Designing a nanobody against ATP synthase subunit delta

A largely helical surface that mixes exposed leucine, methionine and phenylalanine with charged residues poses a problem of fit: a binder must cover the greasy side chains without stranding the polar ones away from water. The surface here belonged to ATP synthase subunit delta from Planctomycetota, possibly a single domain of it, and the binder was a 120-residue nanobody.

Target sequence: MATEYDITSAAAAVYAESLLELAREAGKADEIADELSQLLALGKSHPTFAAMMHSAALDDDARRGILQRMFAGRVNPLVLNLMLVLNDRQRSHIFRQVCAAYQRKLDESAGRTAVYVSTAVALDDAARSRVRDEVRRLTGLDSRFEERIDPSILGGLIVQAGDRLYDYSVRRRLHDLQHRLHETMKESLVGGVSKFVTQG

Starting nanobody: EVQLVESGGGLVQAGGSLRLSCAASGFISSNSLTTWYRQAPGKEREWVAAIFGDGVPFYADSVKGRFTISRDNSKNTVYLQMNSLKPEDTAVYYCNVLVFRGRIGPDDYWGQGTQVTVSS

Backbone model:
Amino acid sequence: MATEYDITSAAAAVYAESLLELAREAGKADEIADELSQLLALGKSHPTFAAMMHSAALDDDARRGILQRMFAGRVNPLVLNLMLVLNDRQRSHIFRQVCAAYQRKLDESAGRTAVYVSTAVALDDAARSRVRDEVRRLTGLDSRFEERIDPSILGGLIVQAGDRLYDYSVRRRLHDLQHRLHETMKESLVGGVSKFVTQG
Amino acid sequence: EVQLVESGGGLVQAGGSLRLSCAASGFISSNSLTTWYRQAPGKEREWVAAIFGDGVPFYADSVKGRFTISRDNSKNTVYLQMNSLKPEDTAVYYCNVLVFRGRIGPDDYWGQGTQVTVSS
């Protein structure tokens, strides 16, 4: 076997499992998941944090001090301790993988499934609740939403739950109508006979 | 509420110096991160130097030893001293400030940018 395990992936799983155990003992598993998600979003929008975690120009003692000053009292102590432990072990580069593994383990233990929802405009709370109820009816699982705004769908929504994709967008309906009109015109030109459409 | 105004850009010959300023119109606490970014034509925006509210500086490798970031809390201003300028330093330079206020999602402020052009 060329690669039986990814050392980075294996290390991330160990940190995530340990964090989840401690988070559950504190009754803070979901709060910690939210904080990890926000830190990832911050790194995405501000590359300085990603560079800080990987830069050889910033030594581990300086990085430790910065992390403490910026986040002490602002995140759960377990989240801050995770960042400090990764820093001290020179594993700051696996932070994203640890966060992903933590969320996956938390979802599995809670019987949840990730649901990706794309809409032309943001869902309000009532619409969000209706989608959640429908996913529960279809899958038997509670859902964790990942929402995305995609104006190109023109209206309606696209929902992905596991391997299933439900495309109820206006874009899809217009595409299907255009395709049906095109095929009907080709049949009329070729055959010269428009046959009965069975109603019923 | 913070408004940022950059200044100090201009045209300079290679080997010369410029000092950029980022003046803030509101309170910037010690729990803040000020970053200078730059964007050259046809390139992605990249960070250059950053300074934490307590004065600890941080530099990208490309400018280390040539640029110095500093802050003056009495004037609510962050400076970028750029020495030994090269034509590849030509870019629009932007000031960004993140202010942490008891939550992870900090307030995010950007200036309008100042042009730096280094001629050979």

All structures and effects on binding described here came from computation, and none was measured. Residues are numbered sequentially along each chain, without an antibody numbering scheme.

In the starting model, the nanobody's CDR2 laid Phe52 and Phe58 against a hydrophobic patch around target Met52, while Asp54 formed a salt bridge with target Arg69. CDR3 reached target Leu42, His46 and Phe71, and framework residues Tyr37 and Trp47 met target Pro47 and Ala51. Each variant was built on the current lead and compared with it, beginning with this design.

Gly102Arg, in CDR3, scored below the starting design. The glycine had only grazed target Arg74, and with arginine in its place the complex could not be modelled reliably. A positive charge beside Arg74 may have been unfavorable, as may the loss of glycine's flexibility.

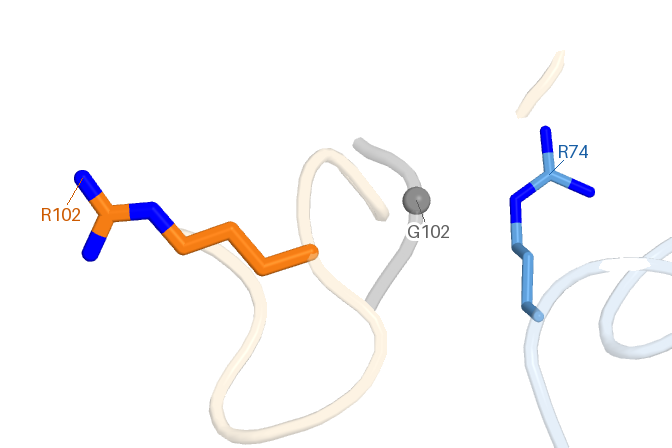
Gly102Arg near target Arg74, overlaid on the earlier pose, with the old side chain gray, the new one orange and target residues blue. Throughout, dashed lines are the polar contacts of just the one model drawn; the text follows the consensus of the predictions, so the two can differ.

Ile104Gln left predicted binding about the same, and the lead was kept. The CDR3 isoleucine had rested against target Glu35, Gln38, Leu39 and Val75, whereas glutamine only brushed Gln38. Binder Phe100 moved from target Leu42 and Met70 to Leu39 and Val75, perhaps compensating for the lost hydrophobic cover.

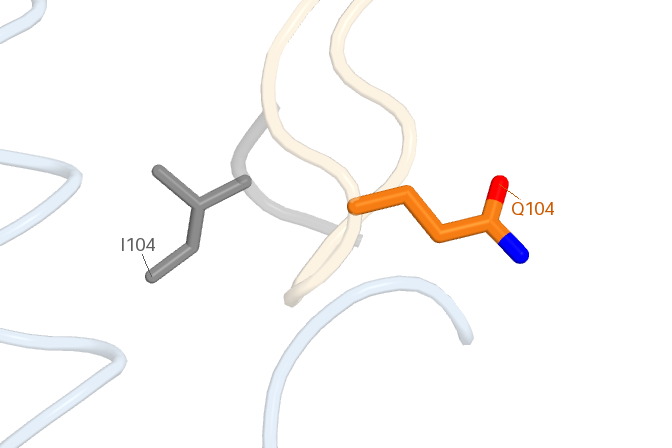
Ile104Gln, with no target residue close enough to be drawn.

With Gly102Phe, predicted binding was weaker. The glycine's light touch on target Arg74 again gave way to an uncertain binding mode. Since both a charged and an aromatic replacement fared poorly, the loop probably needed glycine's small size or backbone freedom.

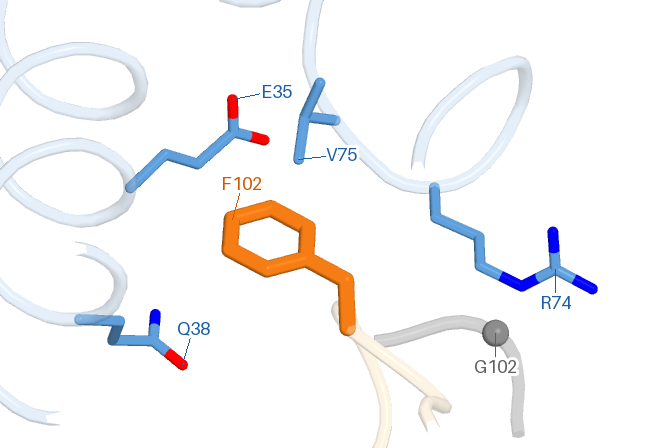
Gly102Phe with target Glu35, Gln38, Arg74 and Val75.

Leu33Glu/Asp54Ala scored below the lead and yielded no dependable model of the complex. Leu33 in CDR1 had contacted target Phe49, so glutamate would have brought a charge to a hydrophobic spot, while alanine could not keep Asp54's salt bridge to target Arg69. Either change could have been responsible.

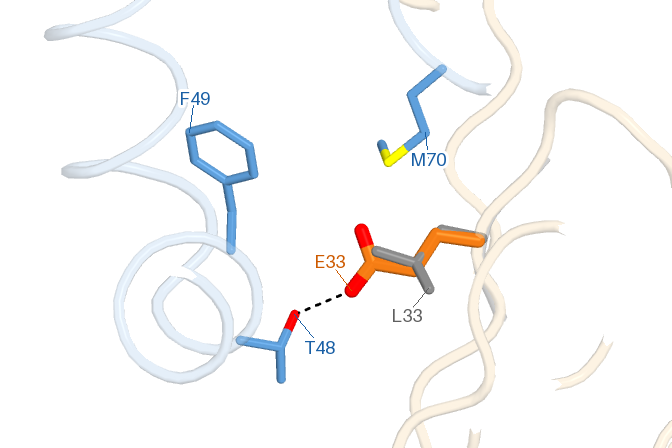
Leu33Glu with target Thr48, Phe49 and Met70.

Leu98Pro also weakened predicted binding. The leucine, early in CDR3, had leaned on target His46, and the proline variant had no clear placement on the target. Proline lacks a backbone NH and restricts the chain, so it may have distorted the base of the loop.

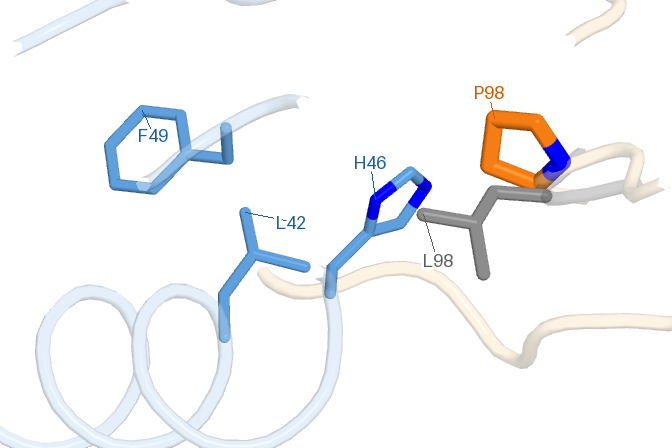
Leu98Pro with target Leu42, His46 and Phe49.

Pro106Arg scored above the starting design and became the current lead. Arginine kept this CDR3 position's contact with target Leu42, and binder Thr35 gained a hydrogen bond to target Thr48. Arginine's long aliphatic stem can cover a leucine while its charge stays solvated, and removing proline may have let the binder settle differently.

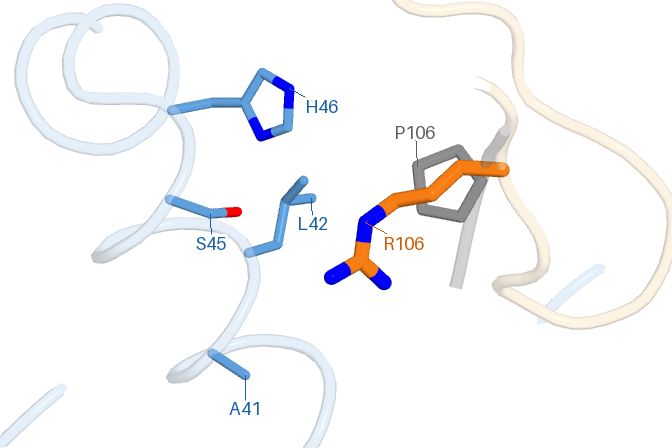
Pro106Arg with target Ala41, Leu42, Ser45 and His46.

Predicted binding was stronger with Leu33Phe/Val56Ile, and both substitutions were carried forward. In the lead, Leu33 had only skimmed target Thr48, but phenylalanine lay against Thr48, Met52 and Met70. In CDR2, Ile56 kept valine's contact with target Ile66. Binder Phe58 gained contact with Thr48 as Trp47 lost it, and Asp54 slipped off target Arg69. The contacts suggested that the aromatic ring filled hydrophobic space better, although the two substitutions were never separated.

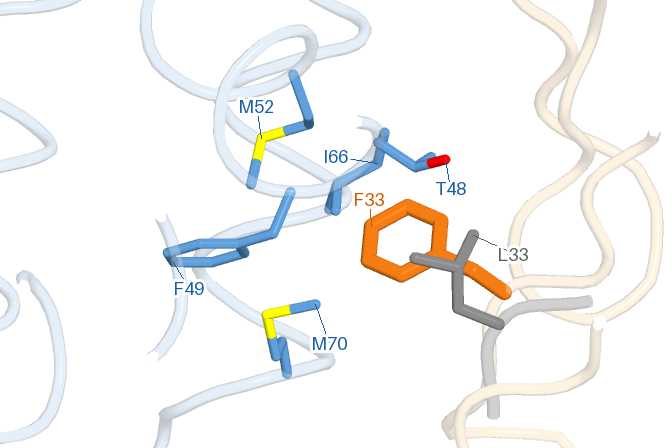
Leu33Phe with target Thr48, Phe49, Met52, Ile66 and Met70.

Phe52Leu/Asp54Thr, both in CDR2, scored far below the current lead, and its position on the target was uncertain. Phe52 had spanned target Ile66, Arg69 and Met70, while Asp54 had no persistent contact in this lead. Loss of the broad ring was therefore the likelier cause, but a contribution from threonine could not be excluded.

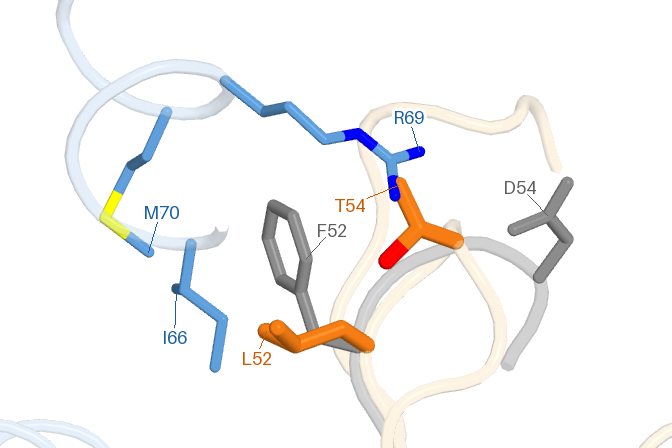
Phe52Leu/Asp54Thr with target Ile66, Arg69 and Met70.

Phe58Tyr/Arg106Gly made predicted binding much weaker. Phe58 had covered target Thr48 and Met52, whereas tyrosine met Ile66 instead, and glycine gave up Arg106's hold on target Leu42. Binder Phe33, Thr35 and Tyr37 all lost their interactions with Thr48, including the hydrogen bonds. The binder appeared to have shifted, whether because of the added hydroxyl, the missing arginine or both.

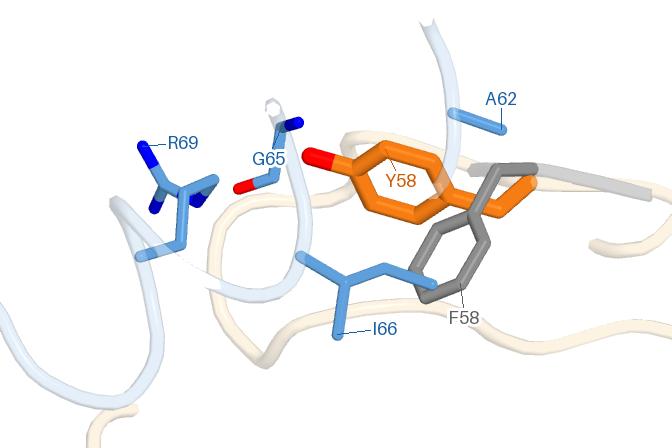
Phe58Tyr with target Ala62, Gly65, Ile66 and Arg69.

Ala50Gly, at the start of CDR2, scored far above the lead and replaced it. Alanine and glycine alike made only marginal contact with target Thr48, and the differences lay elsewhere. Binder Ser30, Asn31 and Phe33 gained contacts with target Arg69, Arg74 and His46, respectively. Phe33 left target Met52, Phe52 left Arg69, and Tyr37 lost its hydrogen bond to Thr48. Removing a methyl group plausibly gave the surfaces room to settle and brought CDR1 closer.

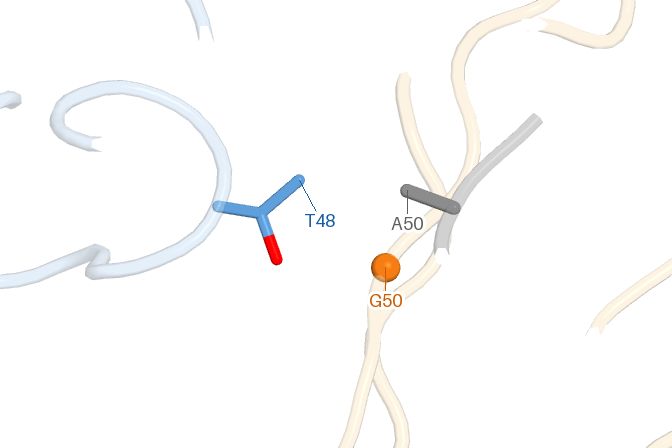
Ala50Gly with target Thr48.

For Phe52Val/Phe58Leu, predicted binding was far weaker. Binder Phe52 had reached target Thr48, Met52, Ile66 and Met70, of which valine kept only Ile66. Leu58 held target Ala51 and Met52 but lost Leu58 of the target. Binder Asn31, Asp54 and Ile56 also lost contacts, and new ones from CDR3 did not compensate. The smaller aliphatic side chains apparently could not cover the patch as the rings had.

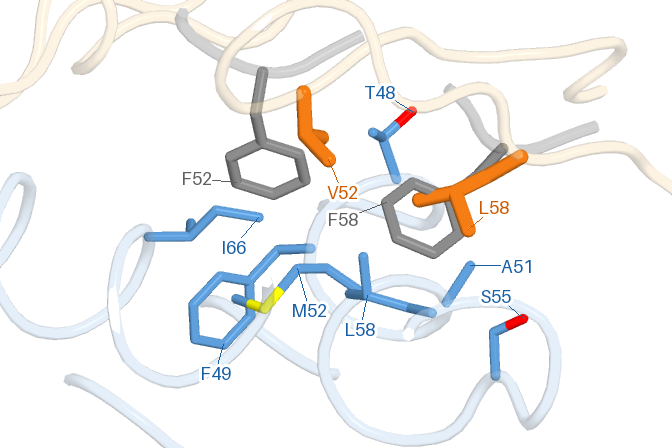
Phe52Val/Phe58Leu with target Thr48, Phe49, Ala51, Met52, Ser55, Leu58 and Ile66.

Phe100Leu scored level with the lead and was not adopted. The CDR3 phenylalanine had touched target Phe71, Arg74 and Val75, while leucine sat against Met70 and Phe71. Binder Ile104 gained contact with target Glu35 and a backbone hydrogen bond to Arg74, and Arg106 lost its hydrogen bond to target Ser45. This part of the site seemed to accept either hydrophobic shape.

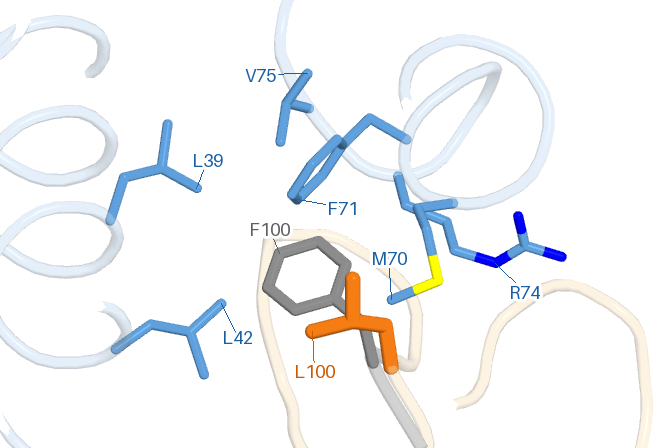
Phe100Leu with target Leu39, Leu42, Met70, Phe71, Arg74 and Val75.

Gly50Pro fell far below the current lead. Proline pressed on target Thr48, which glycine had scarcely reached, but binder Ser30 lost target Arg69 and Phe33 lost His46 and Phe49, despite some gains in CDR3. With glycine ahead of both alanine and proline, bulk or stiffness here probably held CDR1 away from the target.

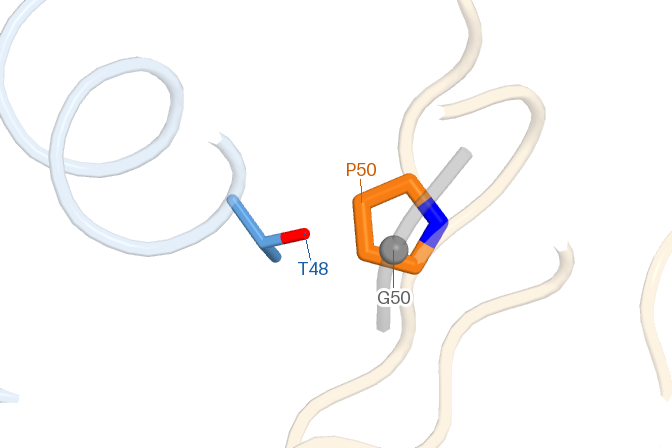
Gly50Pro with target Thr48.

Ile51Ser/Ile56Phe gave weaker predicted binding. Position 51 in CDR2 hardly met target Thr48 with either side chain. Ile56 had fitted among target Leu58, Ala62 and Ile66, whereas phenylalanine retained only Leu58. Binder Ser30 and Leu98 lost contacts too, while Phe58 reached target Ser55 and Phe100 shifted. The ring may have suited the hollow poorly, or serine may have loosened the nanobody's own core.

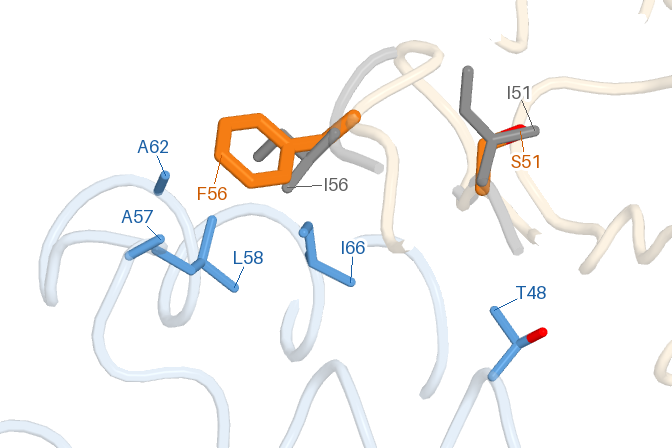
Ile51Ser/Ile56Phe with target Thr48, Ala57, Leu58, Ala62 and Ile66.

Asn96Ser made no appreciable difference to predicted binding, and the lead stood. The asparagine, at the base of CDR3, had been just within reach of target His46, and serine made no lasting contact. That faint interaction seemed to contribute little.

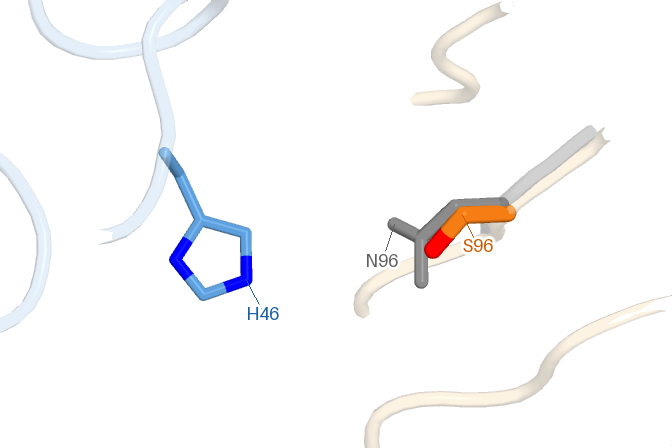
Asn96Ser with target His46.

The best design overall carried Leu33Phe/Ala50Gly/Val56Ile/Pro106Arg. It scored far above the start, and its interface was modelled with confidence.

Final nanobody: EVQLVESGGGLVQAGGSLRLSCAASGFISSNSFTTWYRQAPGKEREWVAGIFGDGIPFYADSVKGRFTISRDNSKNTVYLQMNSLKPEDTAVYYCNVLVFRGRIGRDDYWGQGTQVTVSS

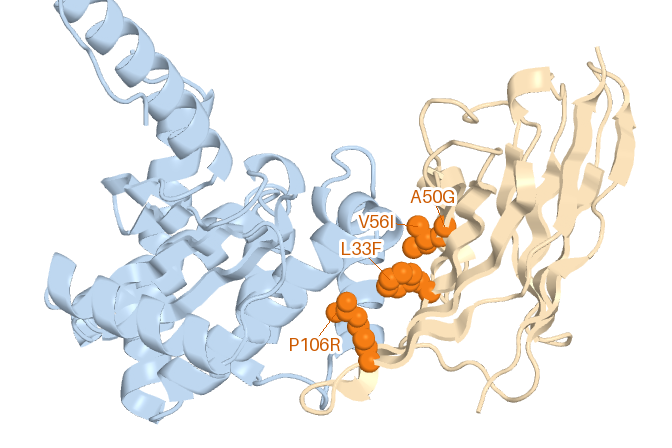
The whole final complex, with the target pale blue, the binder pale orange and the side chains that differ from the start as orange spheres.

The predictions favored broad hydrophobic cover of the target's Phe49, Met52, Leu58, Ile66 and Met70, supplied by phenylalanines at binder positions 33, 52 and 58 and isoleucine at 56, although these were varied only in paired substitutions. They favored glycine at binder position 50, where framework Trp47 and CDR1 Thr35 hydrogen-bonded to the nearby target Thr48. In CDR3 they favored leucine at 98 and arginine at 106 against target Leu42, with Arg106 also bonding to Ser45. Position 100 accepted phenylalanine or leucine against target Phe71, and positions 96 and 104 tolerated the polar replacements tried.

Complementary polar groups completed the modelled interface: binder Asp54 with target Arg69, Arg103 with Glu31 and Glu35, and Asp108 with His46, though none was tested alone. The predictions argued against proline at binder positions 50 and 98 and large side chains at 102. Less certainly, they argued against a charge at 33, smaller side chains at 52, tyrosine or leucine at 58, and a ring at 56.